The target is a TerB family tellurite resistance protein from Bacteroidales. Its binding site is formed mostly by loops, together with short stretches of helix, and the binder is a 124-residue nanobody.

Target sequence: MKVNLNDYFKDFDGQPLRINNEPQIVGHIVAQCLFNGTSIRPSGNQQTDTDKKLRAYRLCMQIMDAEGEIDITAEDAVLIKEAVSGLTPGCYSQVVKLIER

Starting nanobody: EVQVVESGGGLVQPGGSLRLSCAASGFTSPFSDRLLAWYRQAPGNQHERVAIISSGGSADYRDSVKGRFTISRDNAKNTGYLQMNSLKSEDTAVYYCATPRGLRGYLRIDEQYWGQGTQVTVSS

Predicted structure:
């Protein structure tokens, strides 16, 4: 599936969401969540968890290097949703809308 | 080959208006997918971002130009615009259109495609 993450997160009023007076690009935040992985839960299987770390890193790099749309698998979409699950309801929902449509 | 070409600069009196254009071509990705920004550089100063527009059309501006400048895009023409109103002498600079090579270019000025610039001079 193809997704374009080169848009701003929107705040409650529909304006670009700003942190430290800087508007936040969806793809940048998604990539950080994948890289840090603080919301990615281990499965309890060593092989699966190691593979998941490698997929998260590769997907993070794919997002950061993309010049336009990226082509992601259904597994990638599940991993992204998990990675961003710690965001606010607004930011989380905005990511989900991009990757599920 | 990737090309970014600015036009529309010139000499204008204080309080005047100019509209800059940015023609982009040669990208492997559609123009509509890209972030687009305008930077400026006055003599003796570093480049500063004046405005940026996301792929979805949302814009952000440097505080000193808010309310006076409007960034826009026409994806059908692969062209970005900067409408500059209420120009002041402090707006005198070479204006550059730029687009990041990837989201890394948002963080790194050397990871962007740049045009050659167009001079804007505001003087009485």
């Amino acid at each position: 599936m193809k997704v374009n993450l080169n848009d701003y997160f929107k705040d409650f009023d529909g304006q670009p969401l700003r942190i430290n007076n800087e508007p936040q690009i969806v793809g940048h935040i998604v990539a950080q969540c994948l890289f840090n992985g603080t919301s990615i839960r281990p499965s309890g299987n060593q092989q699966t968890d190691t593979d998941k770390k490698l997929r998260a890193y590769r997907l993070c790099m794919q997002i950061m290097d993309a010049e336009g749309e990226i082509d992601i698998t259904a597994e990638d979409a599940v991993l992204i949703k998990e990675a961003v699950s710690g965001l606010t309801p607004g930011c989380y929902s905005q990511v989900v809308k991009l990757i599920e449509r | 080959e990737v090309q970014v070409v600015e036009s529309g600069g010139g000499l204008v009196q204080p309080g005047g208006s100019l509209r800059l254009s940015c023609a982009a071509s040669g990208f492997t990705s559609p123009f509509s997918d890209r972030l687009l920004a305008w930077y400026r550089q006055a003599p003796g100063n570093q480049h500063e971002r004046v405005a940026i527009i996301s792929s979805g059309g949302s814009a952000d501006y440097r505080d000193s130009v808010k309310g006076r400048f409007t960034i826009s895009r026409d994806n059908a023409k692969n062209t970005g615009y900067l409408q500059m109103n209420s120009l002041k002498s402090e707006d005198t600079a070479v204006y550059y259109c730029a687009t990041p090579r990837g989201l890394r270019g948002y963080l790194r000025i050397d990871e962007q495609y740049w045009g050659q610039g167009t001079q804007v001079t505001v003087s009485s």

Numbering runs sequentially along each chain rather than following an antibody scheme. On the target, the helices contribute residues such as G27, H28 and M64, while the loops supply Y8, I25, the basic K10 and R18, and the acidic D7, E22, E67 and E69. All structures, and all gains, losses and neutral effects described here, are computed rather than measured. Each mutant is made from, and compared with, the best design so far, called the working design.

## R34Y and G56P

R34Y in CDR1 and G56P in CDR2 together seem, by prediction, unfavorable to binding. Tyrosine rests against target E67 and G68 but gives up the arginine's salt bridge and hydrogen bond to E67. Proline meets target D7, while the neighboring binder S55 loses its backbone bond to target N6. Either swap could be responsible, and neither is kept.

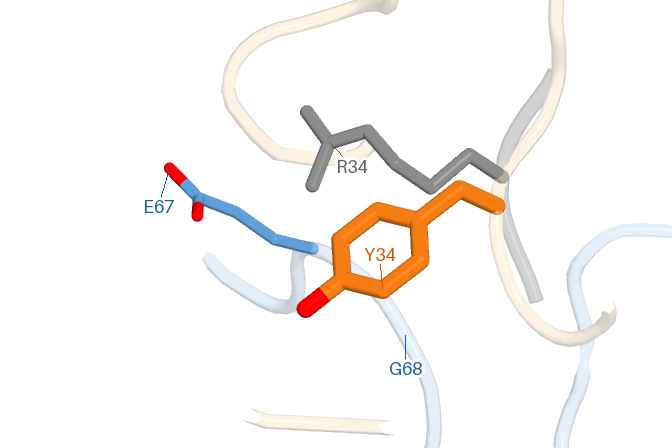
R34Y beside target E67 and G68, with the old side chain in gray, the new one in orange and target residues in blue. In every panel, a dashed line is a polar contact in that particular model; the text counts only contacts that most of the models share.

## L107F

With L107F in CDR3, the nanobody is expected to bind more strongly. Both side chains lie against target H28, but an aromatic ring plausibly fits the histidine better. Nearby, binder Y106 gains a hydrogen bond to target Y8, and binder L103 adds contacts with target I25 and A66. This mutant becomes the working design.

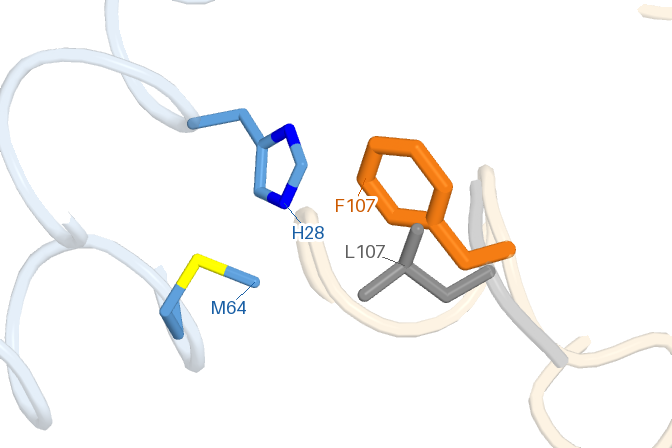
L107F with target H28 and M64.

## L35T and Y113K

Put simply, L35T in CDR1 and Y113K in CDR3 make the modelled binder stick far less tightly. Beforehand, the leucine touches target N6 and the tyrosine hydrogen-bonds to target E67. The mutant cannot be placed reliably on the target, so no new contacts are available to explain the loss. Both swaps are dropped.

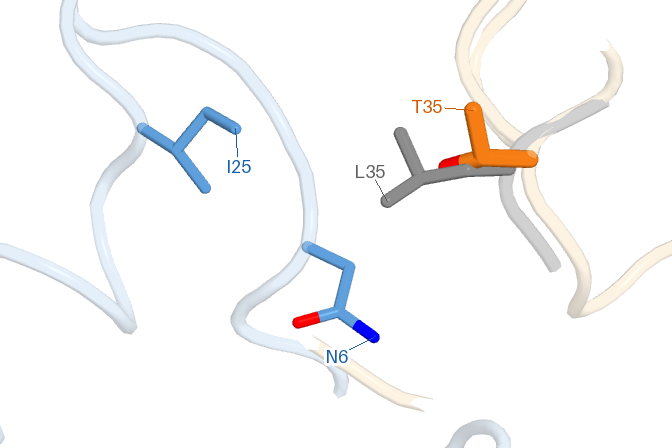
L35T with target N6 and I25.

## Y106M

If Y106M in CDR3 is tested, it is predicted to fall behind the working design. Methionine still reaches target I25 but loses the tyrosine's packing and hydrogen bond with target Y8. A flexible hydrophobic chain apparently cannot replace the ring and its hydroxyl, and the tyrosine stays.

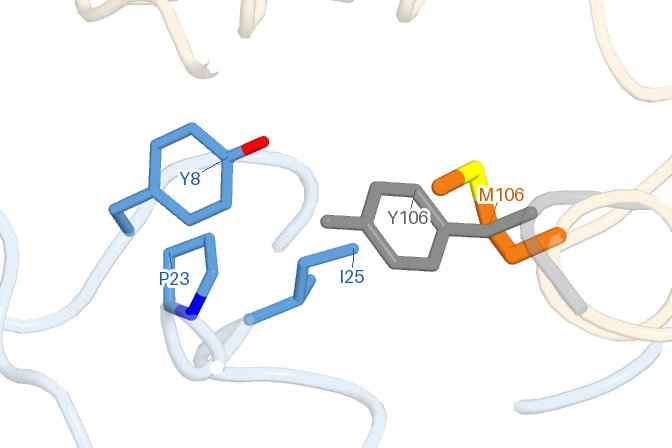
Y106M with target Y8, P23 and I25.

## F107T

With F107T in CDR3, computed binding comes out weaker than for the working design. The small threonine only grazes target H28, and binder Y106 loses its hold on target Y8. A bulky residue here may both cover the histidine and position its neighbor. Phenylalanine is retained.

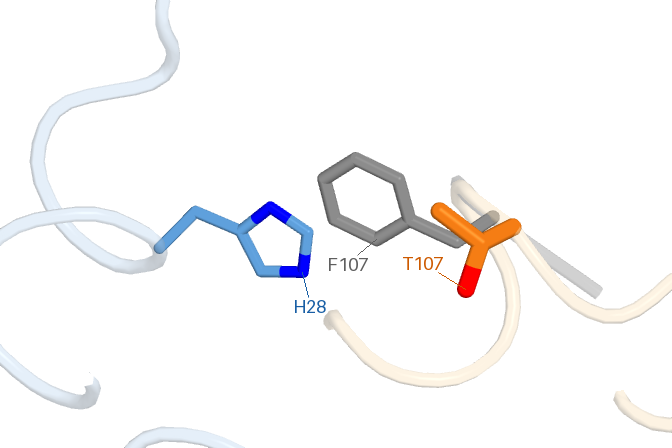
F107T with target H28.

## E111Y

For E111Y in CDR3, the computed verdict is neutral. Neither glutamate nor tyrosine makes a lasting contact with the target, which probably explains why so different a side chain is tolerated. The swap is not adopted.

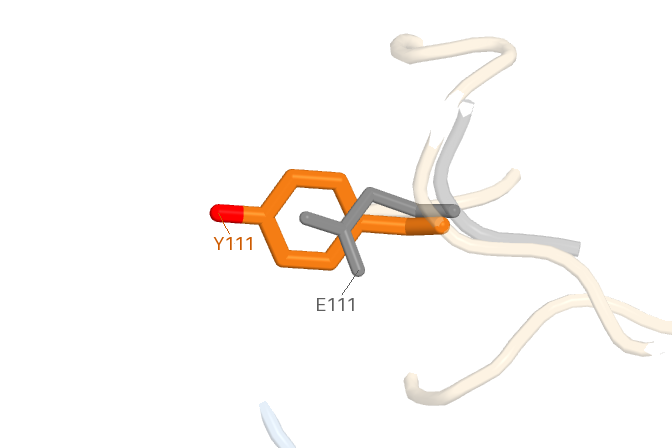
E111Y, with no target residue near enough to be drawn.

## D33N and L103F

Placed in the working design, D33N in CDR1 and L103F in CDR3 appear highly unfavorable to predicted binding. The aspartate hydrogen-bonds to target N4, and the leucine sits among target I25, G27, H28 and M64. Phenylalanine may be too large for that space, but the mutant yields no dependable bound structure and the two effects cannot be separated. Neither swap is kept.

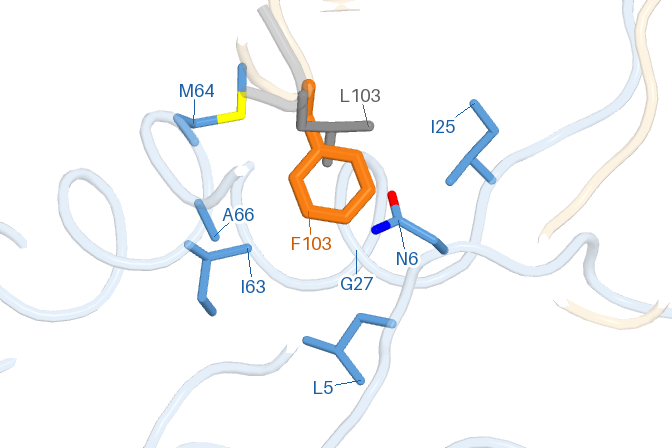
L103F among target residues including I25, G27, I63 and M64.

## S54D and L103I

Given S54D in CDR2 and L103I in CDR3, the nanobody is expected to bind more strongly. Aspartate trades the serine's hydrogen bond to target D7 for a salt bridge with target K10 and a bond to the backbone of target Y8, despite lying near the negative charge of D7. Isoleucine keeps the leucine's packing partners and adds target I63. Binder S55 now bonds to target D7, although binder D33 loses contacts with target N4 and N6. Either swap may supply the gain, and both are carried forward.

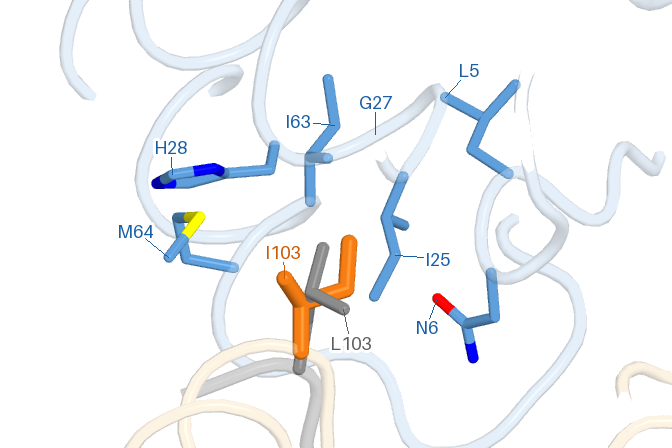
L103I among target residues including I25, H28, I63 and M64.

## D60F and Y106W

In short, D60F in CDR2 and Y106W in CDR3 are predicted to loosen binding greatly. Phenylalanine touches target R18 but cannot form the aspartate's salt bridge with it. Tryptophan keeps target I25, yet neither new residue retains contact with target Y8. Added bulk seems a poor exchange for these polar interactions, and the mutant is set aside.

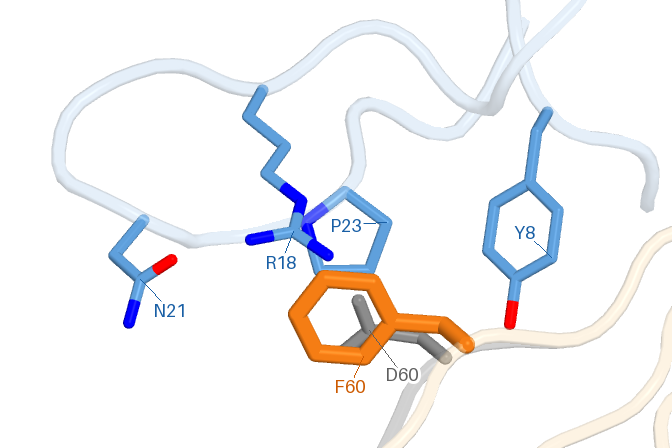
D60F with target Y8, R18, N21 and P23.

## D33R and D60F

A mutant carrying D33R in CDR1 and D60F in CDR2 should, by prediction, trail the working design. Arginine turns a like-charge approach to target E69 into a salt bridge. However, the bridge from binder position 60 to target R18 disappears again, as do the bridge from binder R34 to target E67 and the CDR3 backbone bonds to target M64. These losses presumably outweigh the new pairing, and neither swap is retained.

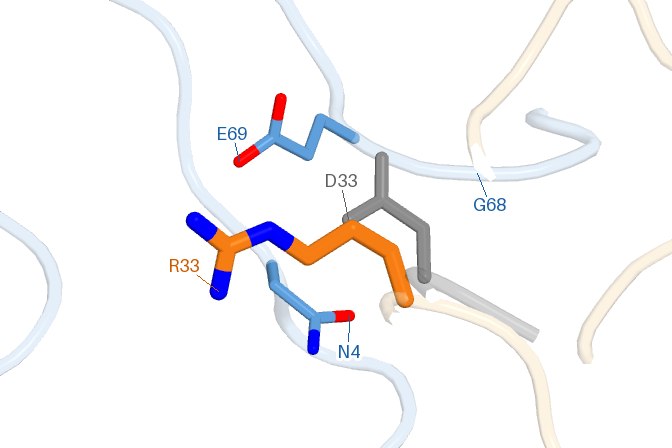
D33R with target N4, G68 and E69.

## D54S and I103V

With D54S in CDR2 and I103V in CDR3, modelled binding comes out much weaker. Serine regains its hydrogen bond to target D7 but forfeits the links to target K10 and the Y8 backbone. Valine, one carbon smaller than isoleucine, no longer reaches target I25 or I63. Both lost charge pairing and looser packing may contribute, and the working design is unchanged.

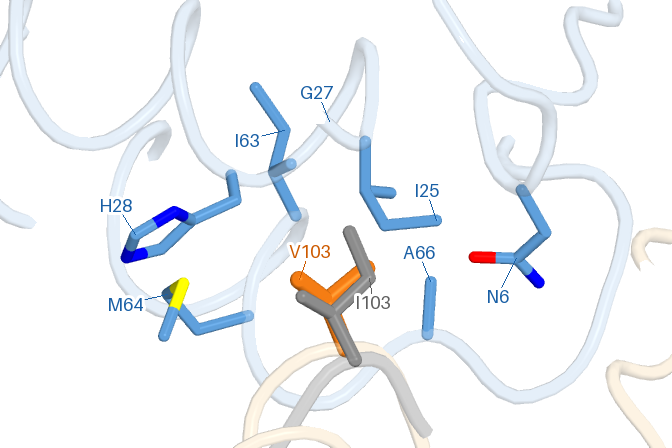
I103V among target residues including I25, H28, I63 and M64.

## D54S and A59T

The predicted verdict on D54S with A59T, both in CDR2, is destabilizing for binding. The salt bridge to target K10 is again lost, while threonine, like the alanine before it, only skims the target near P16. The milder decline suggests that valine contributes to the preceding loss, though D54S is never examined alone. Both swaps are discarded.

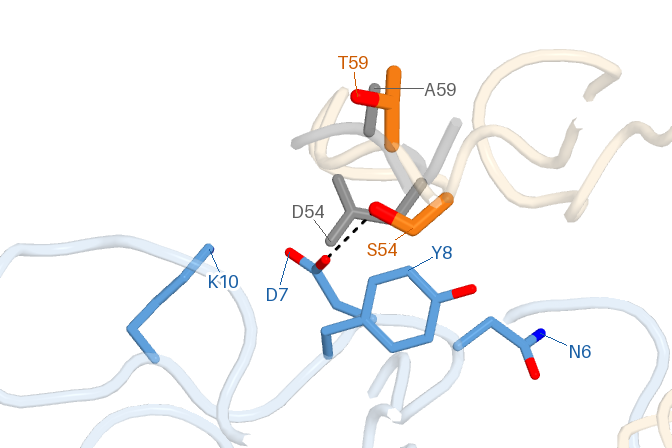
D54S and A59T with target N6, D7, Y8 and K10.

## D33Y

D33Y in CDR1 seems inconsequential for predicted binding. Tyrosine removes the negative charge near target E69 and lies against that residue and target N4, but binder I103 and R104 lose their backbone bonds to target M64. These effects may cancel, and the aspartate remains.

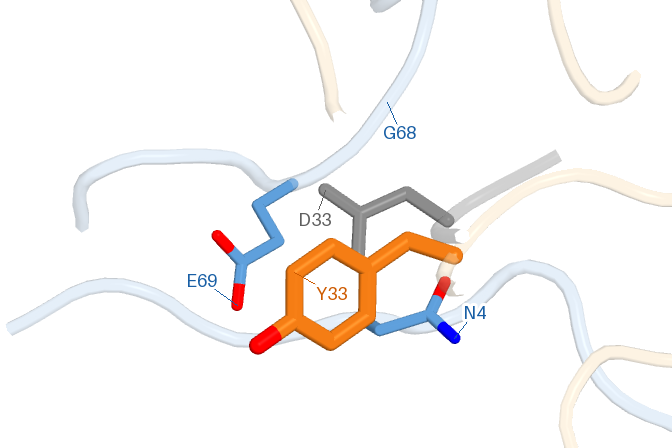
D33Y with target N4, G68 and E69.

## G102N and I109P

When CDR3 receives G102N and I109P, the nanobody is predicted to bind more strongly. Glycine only brushes target residues 64 to 67, whereas asparagine settles against target D65. Position 109 has no stable contact before or after, though proline might stiffen the loop. Elsewhere, binder T28 bonds to target E67 and binder D63 pairs with target R18, while binder R34 loses its bridge to target E67. The swaps enter the working design together, their separate contributions unknown.

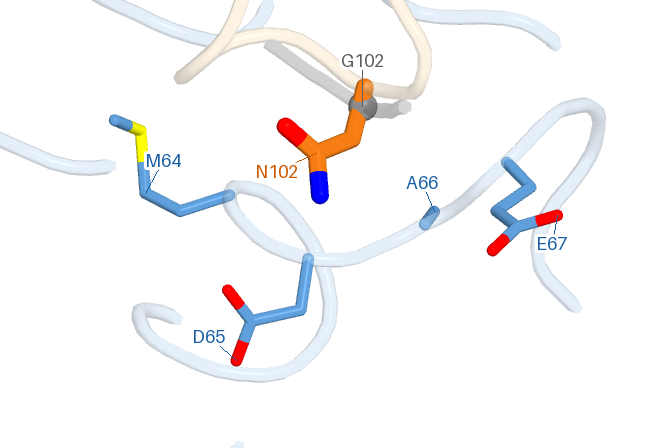
G102N with target M64, D65, A66 and E67.

## Q112Y

Put simply, Q112Y in CDR3 makes the modelled binder stick more tightly. Neither residue steadily touches the target, so direct contacts do not explain the gain. The effect may be indirect, since binder S29 and D33 gain contacts along target E67 to E69. The tyrosine is carried forward.

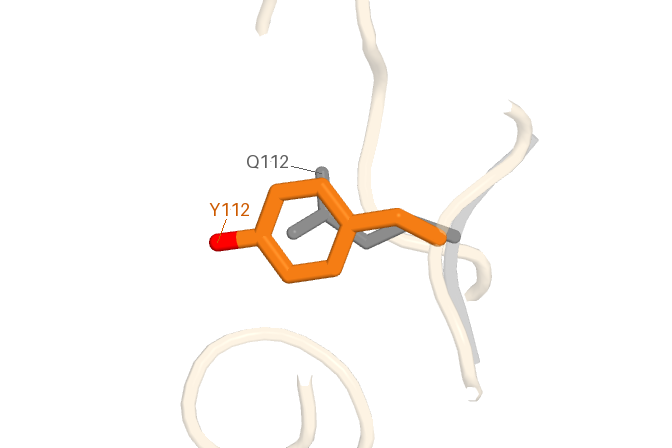
Q112Y, with no target residue near enough to be drawn.

## N102V and Y106V

If tested, N102V with Y106V, both in CDR3, is expected to fall far behind the working design. Valine at 102 still touches target D65 but lacks the asparagine's hydrogen bond to its backbone. Valine at 106 loses the tyrosine's contacts with target Y8, E22 and I25 altogether. This agrees with the cost of Y106M, although both swaps may contribute, and neither is kept.

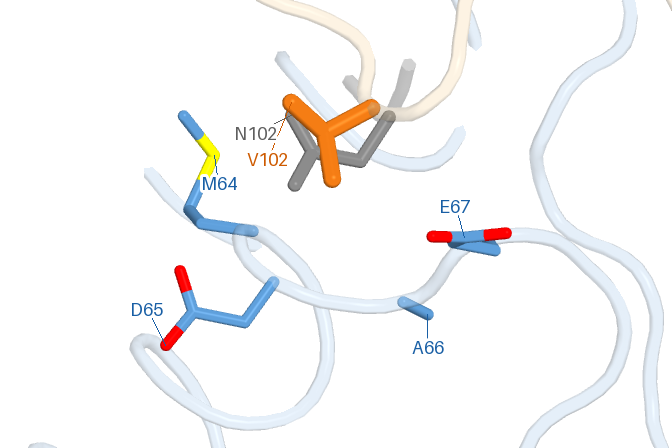
N102V with target M64, D65, A66 and E67.

## The resulting design

The best design carries S54D, G102N, L103I, L107F, I109P and Q112Y. It is predicted to bind far better than the starting nanobody, and its interface is modelled with confidence.

Final sequence: EVQVVESGGGLVQPGGSLRLSCAASGFTSPFSDRLLAWYRQAPGNQHERVAIIDSGGSADYRDSVKGRFTISRDNAKNTGYLQMNSLKSEDTAVYYCATPRNIRGYFRPDEYYWGQGTQVTVSS

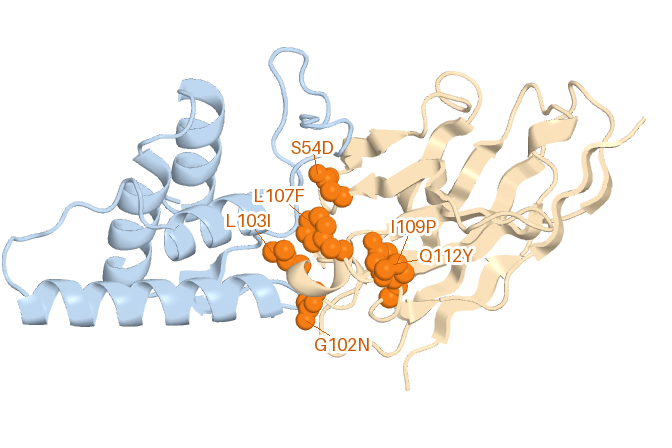
The final complex, with the target in pale blue, the binder in pale orange and side chains that differ from the start as orange spheres.

The predictions favor a binder whose CDR3 fits closely against the target. Isoleucine at binder position 103 suits the space among target I25, H28, I63 and M64. Tyrosine at 106 offers a ring and a hydroxyl to target Y8 and E22, and phenylalanine at 107 covers target H28. These two aromatic preferences rest on single swaps, as does the unexplained benefit of tyrosine at 112.

Around this core, the favored designs place aspartates at binder positions 54 and 60, opposite target K10 and R18, and an asparagine at 102 beside target D65, although this evidence comes from paired swaps. Binder positions 33 and 111 accept tyrosine without benefit. The predictions argue against shrinking the side chains at 103, 106 or 107, and against trading salt bridges for aromatic bulk. They also advise caution with phenylalanine at 103 and with replacing binder L35 and Y113 together.